Interviewer: What chemical problem does this site pose for a binder?

Designer: The target is the DNA repair protein RadC from Actinomycetota. The site is mostly helical, with leucines and valines lying among arginines and glutamates, so a binder has to cover greasy surface while accommodating charges of both signs. Every structure and binding outcome here comes from computation, not from experiment.

Interviewer: The target sequence is: MSVPIAHLPTGQRPRERLAALGPAALTDGELLALLLRNGRRGESALEMAAELLAEHGGLAGLAVARPEELAMRSGVGAAKAASIIAAFHLANRARQGTTSATCLRGAADVARIAQPLFAGARVERLLVLVCDARNRLRQPVFVAEGAIDQVAVPVREILNTVLRHDGRAFALAHNHPSGDPSPSIDDRRATTLLVEAARTVGLRFLDHVVVAGEQWRSAPALAAV

The starting minibinder is: SSAEDADDEEFLRRLFRLLRRRLREGADPASVRRLLRFEADSDFIRRHVREFRRIYLGDSDDD

Predicted structure:
């Protein structure tokens, strides 16, 4: 007997699990159920999602299904079929725009990606650019705010971000609201720490860039002792 | 909280898998110890890091 999502304990609903644990903790069925929103009489959104995945051979098959094929299933009309198709297309466009256009070869590429993300920022923010094994950008993620030049770099949070997004390499950027892109001694100490941390865990550290409006500068590691 | 512990558990699982691999490849244990000097604001993290150090780095409770 199926159980509607509204009857699940509060901590087990896909939306609540997403908020508490993040999207990486959810199954494919839970993610698809969020897209479907509600089930129908006698079948929860989770059950509908599980059956769609089974009928189409998992996410790979679902991603290439035609709208007609999806809509043939009872309970999946044109609207739900369109939503599924749109979700895969949007994800694919985001991946292609990010992956194909954005290979990080040096600090200038880091700056080019980071500068617009700091537009309008009035406080310091720390940005991690998570990359795959070929230095293609997977995800930009803000990991800290505030007076970052006066606060220790959160190595734990940076590593967690890279690992959570299945990164193999990463770059770091932060802004100076003052308009001065010159890296401080603390910025360079942060670079030194991250180079060592990345080497220790087997991740590749690419660059650390300071952004100030349309200007930028690399924050190179301090010389080795 | 239970949500913070779940996030910390997943982070440590991924991190320790990488560190075990690196140690098998000959990575310097001192570098691993330096990396594992995380903040003391989480008993969950401190306990698991201490256990990792004992099992994989040979540290004792007195080290």
């Amino acid at each position: 007997m199926s159980v509607p999502i509204a009857h699940l304990p509060t901590g087990q609903r896909p939306r609540e699990r997403l908020a508490a644990l993040g999207p990486a903790a959810l199954t494919d069925g839970e993610l698809l159920a969020l897209l479907l929103r509600n089930g129908r009489r006698g079948e929860s959104a989770l059950e509908m999602a599980a059956e769609l995945l089974a009928e189409h051979g998992g996410l790979a098959g679902l991603a290439v299904a035609r709208p007609e094929e999806l809509a043939m299933r009872s309970g999946v009309g044109a609207a739900k079929a369109a939503s599924i198709i749109a979700a895969f297309h949007l994800a694919n466009r985001a991946r292609q725009g990010t992956t194909s256009a954005t290979c990080l070869r040096g600090a200038a590429d880091v700056a080019r990606i980071a500068q617009p993300l700091f537009a309008g920022a009035r406080v310091e923010r720390l940005l991690v650019l998570v990359c795959d094994a070929r230095n293609r950008l997977r995800q930009p993620v803000f990991v800290a705010e505030g007076a970052i030049d006066q606060v220790a770099v959160p190595v734990r949070e940076i590593l967690n971000t890279v690992l959570r997004h299945d990164g193999r390499a990463f770059a770091l950027a932060h802004n100076h609201p003052s308009g001065d892109p010159s890296p401080s001694i603390d910025d360079r100490r942060a670079t030194t720490l991250l180079v060592e941390a990345a080497r220790t865990v087997g991740l590749r550290f690419l660059d650390h860039v300071v952004v100030a409006g349309e200007q930028w500068r690399s924050a190179p590691a301090l010389a080795a002792v | 909280s239970s949500a913070e512990d779940a996030d910390d558990e997943e982070f440590l699982r991924r991190l320790f898998r990488l560190l075990r691999r690196r140690l098998r490849e000959g990575a310097d244990p001192a570098s691993v110890r330096r990396l594992l000097r995380f903040e003391a604001d989480s008993d969950f993290i401190r306990r698991h890091v201490r256990e990792f150090r004992r099992i994989y780095l040979g540290d004792s409770d007195d080290d």

How do they meet?

Designer: The binder has 63 residues, and every target residue I mention has a three-digit number. From the binder's first helix, Phe11, Arg14 and Leu18 gather around target Leu163, while Leu19 and Arg22 reach Val201. From the second, Leu35 rests on Ala197 and Thr200, and Arg34 pairs with Glu196. Binder Phe38, Asp41 and Ile45 meet target Arg156.

Interviewer: What does R14W+R22I+R34V do?

Designer: It makes a far poorer predicted binder, so the start remains the working design. The arginines it removes supply salt bridges to target Asp166 and Glu196 and hydrogen bonds to the backbone of Leu163 and Thr200. Losing these may be the cause, but the variant cannot be placed reliably, and no mutation can be singled out.

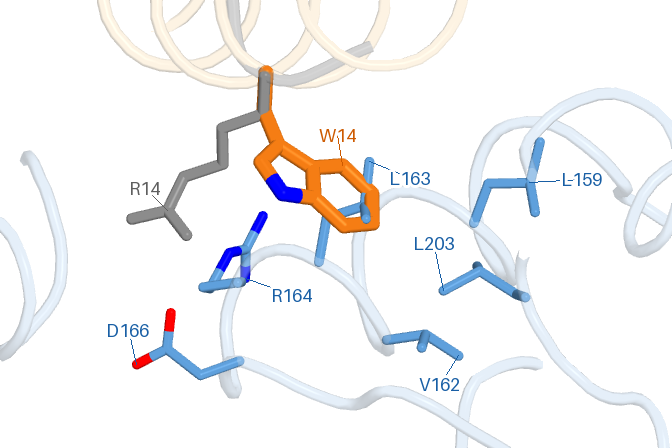
R14W on the earlier pose near target Leu163 and Asp166, with the old side chain gray, the new one orange and target residues blue. Only one of the repeated predictions is pictured each time, with dashes for its possible hydrogen bonds; the description keeps to bonds found in a majority of the models.

Interviewer: And E39I, in the second helix?

Designer: Predicted affinity is higher, and this becomes the working design. Glu39 has no lasting partner, whereas Ile39 lies against target Arg156. An arginine has a hydrocarbon stem beneath its charged tip, which plausibly suits isoleucine. Elsewhere, Leu19 gains contact with Thr200, while Arg14 gives up its backbone hydrogen bond and its salt bridge.

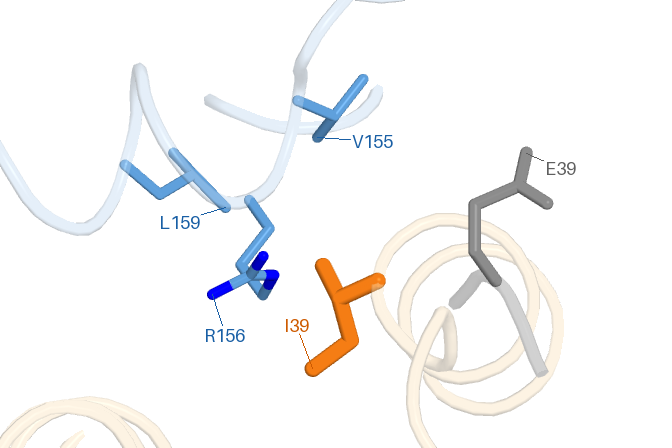
E39I beside target Val155, Arg156 and Leu159, with the old binder laid onto the new pose.

Interviewer: With Ile39 in place, how does A27V+F38L+V49I fare?

Designer: It is predicted to improve binding, and all three mutations carry forward. Val27, in a loop, now grazes target Thr200. Leu38 sits on Leu193, as Phe38 does just before this step, and position 49 in the third helix has no settled contact either way. Leu19 loses Thr200. These small shifts don't explain the gain or assign it to one mutation.

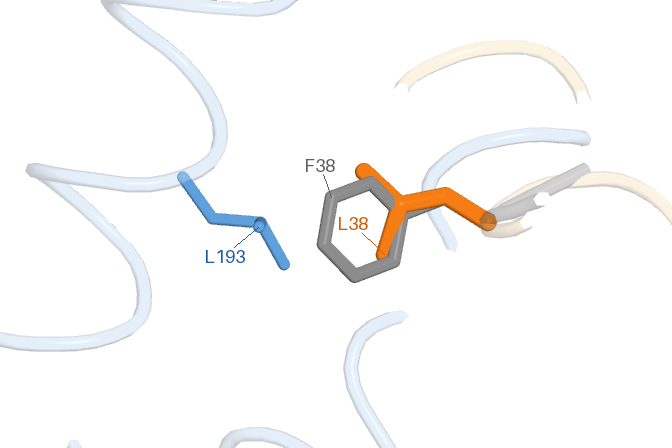
F38L next to target Leu193.

Interviewer: What about R14K+L15D, in the first helix?

Designer: That is predicted to bind far worse, and it is dropped. In the working design, Arg14 again hydrogen-bonds to the backbone of target Leu163, and Leu15 lightly brushes Leu163 and Val201. The variant has no dependable placement. A carboxylate beside those greasy residues is probably costly, though the lysine may contribute too.

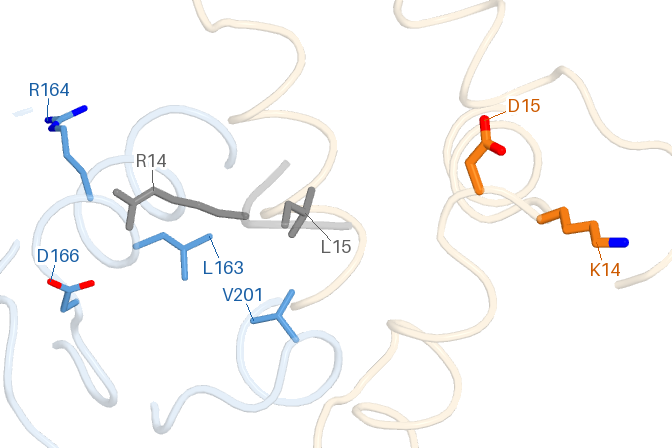
R14K+L15D on the earlier pose, with target Leu163, Arg164, Asp166 and Val201.

Interviewer: What happens with S31R?

Designer: Predicted affinity is about the same, so Ser31 stays. The serine only skims target Glu196 and Thr200. Arginine forms a salt bridge with Glu196 but also approaches the positive Arg199, so attraction and repulsion may cancel.

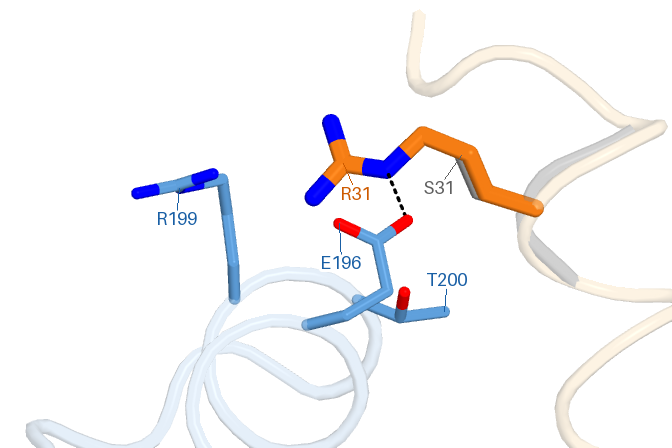
S31R among target Glu196, Arg199 and Thr200.

Interviewer: And the step R22T+S31N?

Designer: It is predicted to bind about as well, and is not kept. Arg22 hydrogen-bonds to the backbone of target Arg199 and Thr200 and lies over Val201 and Gly202. The shorter threonine keeps the Thr200 bond and the Val201 contact, while Asn31 hardly reaches Thr200. Binder Leu18, Leu19 and Val27 add packing nearby, perhaps making up for the lost reach.

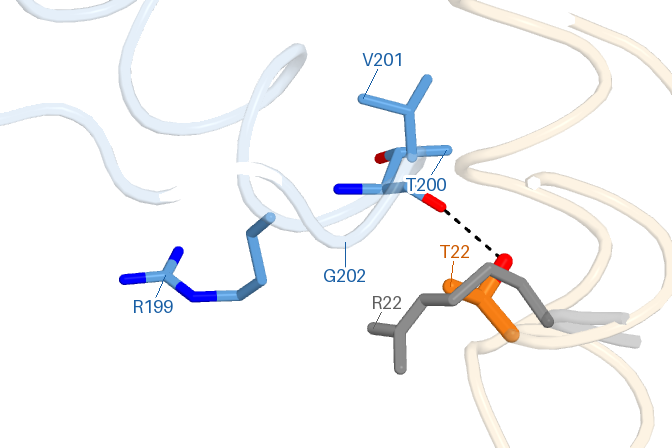
R22T beside the target stretch from Arg199 to Gly202.

Interviewer: How does F11V+I39Y+I45Y come out?

Designer: It is a poorer predicted binder, and the working design stands. Phe11 spans target Arg156, Leu159, Asn160 and Leu163. Valine lets go of Arg156 and Leu159 and picks up Arg164. Both tyrosines stay on Arg156 and hydrogen-bond to Asn160, but binder Asp7 loses its own bond to Asn160, and Asp8 its salt bridge to Arg156. The new bonds may not repay the lost ring, although the mutations aren't separated.

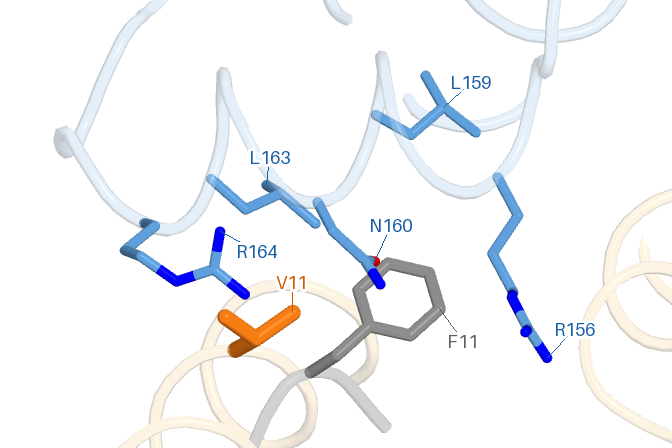
F11V with target Arg156, Leu159, Asn160, Leu163 and Arg164.

Interviewer: What does R14L+R22T give?

Designer: Predicted binding is essentially unchanged, so both arginines remain. Leu14 still leans on target Leu163 without the backbone hydrogen bond, and Thr22 again bonds to Thr200. Binder Leu15, Leu19 and Val27 gain packing around Thr200 and Val201. I infer that neither arginine is indispensable, at least with these replacements.

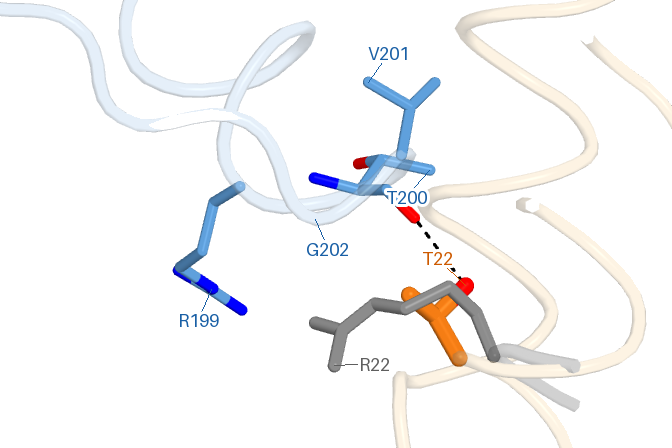
R22T with target Arg199, Thr200, Val201 and Gly202.

Interviewer: And R22S+V27H+D41W?

Designer: That is predicted to impair binding, and is set aside. Ser22 holds the backbone bond to target Thr200 but, unlike arginine or threonine, doesn't cover Val201. His27 settles against Arg199 and Thr200, and Trp41 touches Arg156 without the aspartate's salt bridge. Thinner packing at position 22 is one possible cause, but either bulky loop residue could also be responsible.

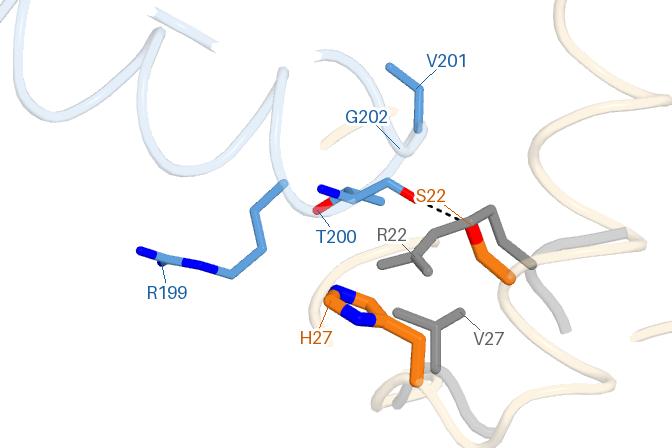
R22S+V27H along target Arg199 to Gly202.

Interviewer: What about D41Y alone?

Designer: Predicted affinity holds roughly level, and the mutation isn't adopted. Asp41 pairs with target Arg156 but also sits near the negative Glu157. Tyrosine stays against Arg156 and removes attraction and repulsion together, which may be an even trade. Meanwhile, binder Phe11 slips off Leu163, and Ile45 off Arg156.

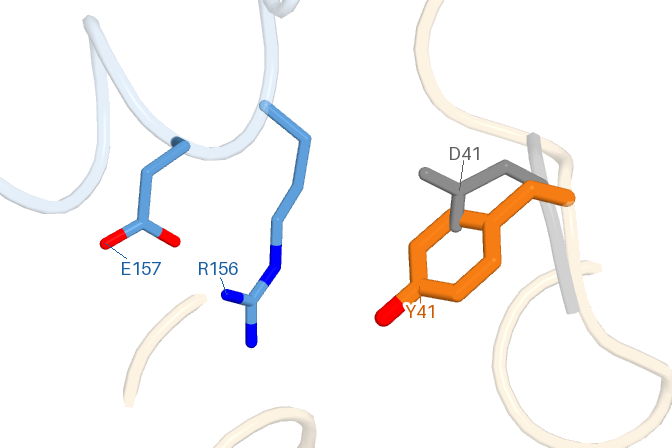
D41Y beside target Arg156 and Glu157.

Interviewer: How does L38Y+I39D+D41Y fare?

Designer: Predicted affinity is far lower, so nothing carries forward. Tyr38 covers target Val155 and Leu193, and Tyr41 lies on Arg156. Asp39, though, abandons the isoleucine's contact with Arg156 and brings negative charge close to Glu157. Since D41Y alone changes little, I suspect that repulsion and lost packing, without ruling out Tyr38.

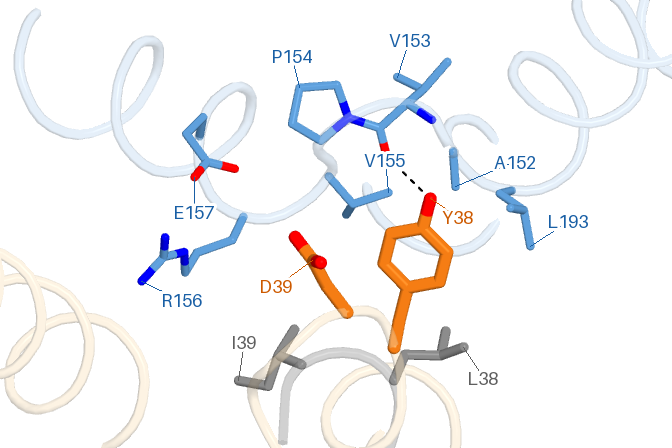
L38Y+I39D near target Val155, Arg156, Glu157 and Leu193, with the old binder laid onto the new pose.

Interviewer: And L15V+V32S+I39E?

Designer: It is a far poorer predicted binder and is discarded. No trustworthy complex emerges, so I can reason only from the old contacts. Leu15 and Val32 lightly touch the target near Val201 and Thr200, and Ile39 rests on Arg156. Restoring glutamate undoes a mutation that helps by itself, and shrinking the other two side chains may add to the loss.

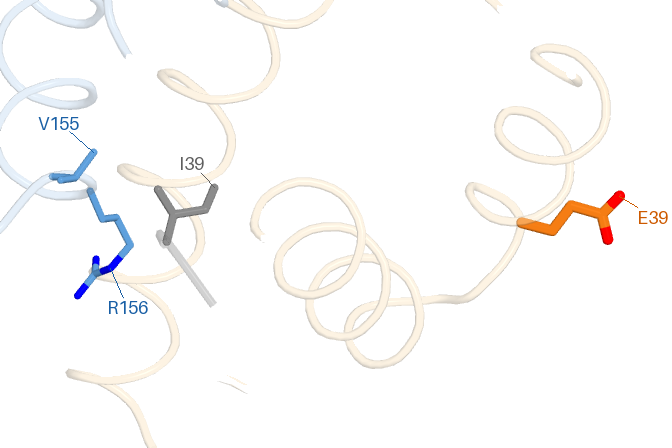
I39E on the earlier pose, beside target Val155 and Arg156.

Interviewer: What comes of D8K+S31Q?

Designer: It is a comparable predicted binder, and the working design stays. Lys8 replaces the aspartate's salt bridge to target Arg156 with simple packing, and Gln31 only grazes Glu196, Arg199 and Thr200. That a charge reversal is tolerated suggests this salt bridge contributes little.

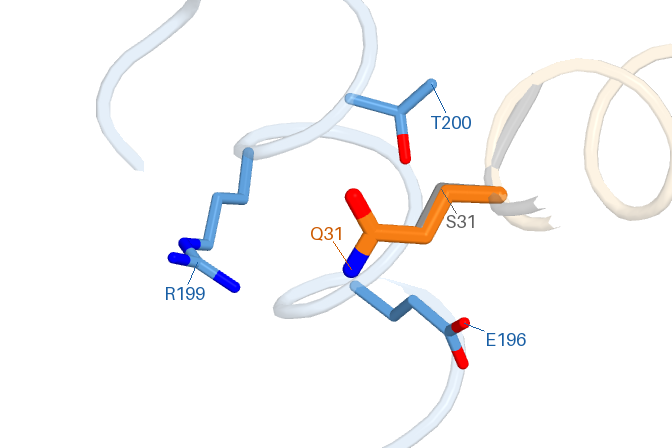
S31Q near target Glu196, Arg199 and Thr200.

Interviewer: What about D7E+L18R+E51R?

Designer: Predicted affinity hardly moves, and these aren't retained. Glu7 loses the aspartate's hydrogen bond to target Asn160. Arg18 preserves the leucine's contact with Leu163 and bonds to the backbone of Val201 and Gly202, but it comes near the positive Arg168. Position 51 has no stable partner before or after. The gains and costs may offset each other.

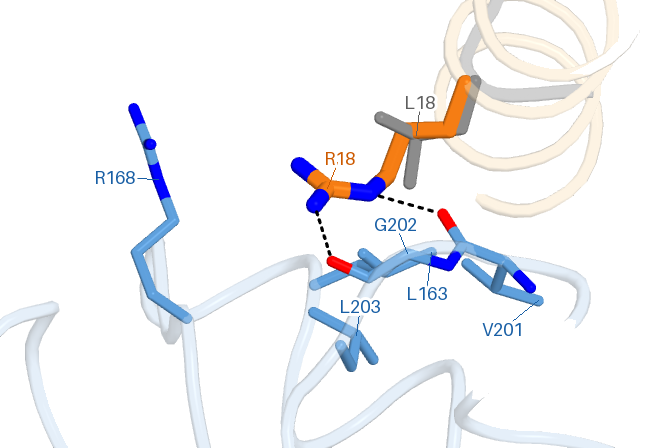
L18R with target Leu163, Arg168, Val201 and Gly202.

Interviewer: And L35V+D41V?

Designer: This step is predicted to bind better, and it becomes the working design. Val35 keeps the leucine's contacts with target Ala197 and Thr200 and adds Val201. Val41 stays on Arg156 with no negative charge beside Glu157. Binder Asp7 now pairs with Arg156, Leu15 closes on Val201 and Ser31 on Thr200, while Ile45 leaves Arg156. A closer fit may be the reason, since removing the charge with D41Y isn't enough, but neither valine can take sole credit.

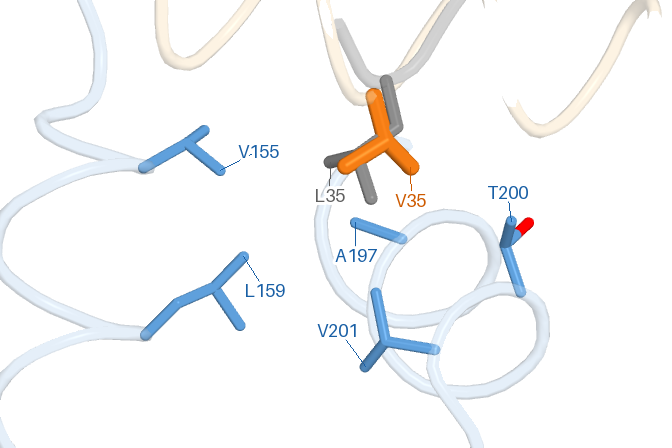
L35V among target Val155, Leu159, Ala197, Thr200 and Val201.

Interviewer: Which design is best overall?

Designer: The one carrying A27V+L35V+F38L+E39I+D41V+V49I. It is a far better predicted binder than the start, and its interface is modelled with confidence.

Its sequence is: SSAEDADDEEFLRRLFRLLRRRLREGVDPASVRRVLRLIAVSDFIRRHIREFRRIYLGDSDDD

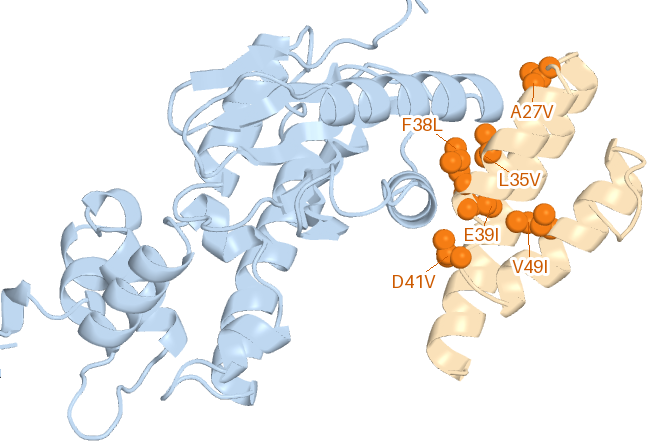
The whole final complex, with the target pale blue, the binder pale orange and side chains that differ from the start as orange spheres.

Interviewer: So what does this target want from a binder?

Designer: The predictions favor a continuous hydrophobic face. On the binder's first helix, that means an aromatic Phe11 reaching from target Arg156 to Leu163, with Leu15, Leu18 and Leu19 over the Leu163 and Val201 patch. Further along, it means aliphatic side chains: Val35 on Ala197, Thr200 and Val201, Leu38 on Val155 and Leu193, and Ile39 and Val41 on Arg156. Ile39 has the clearest support, because its benefit appears in isolation.

Around that face, the favored design has Arg34 paired with Glu196, and a residue at position 22 that both bonds to the Thr200 backbone and covers Val201. Position 31 accepts various polar side chains, and new polar contacts bring no evident gain when they come with a like charge nearby. Above all, the predictions argue against an acidic residue at position 39. More tentatively, since these changes come in groups, they disfavor an acid at 15, shrinking Phe11, or making Arg14, Arg22 and Arg34 hydrophobic all at once.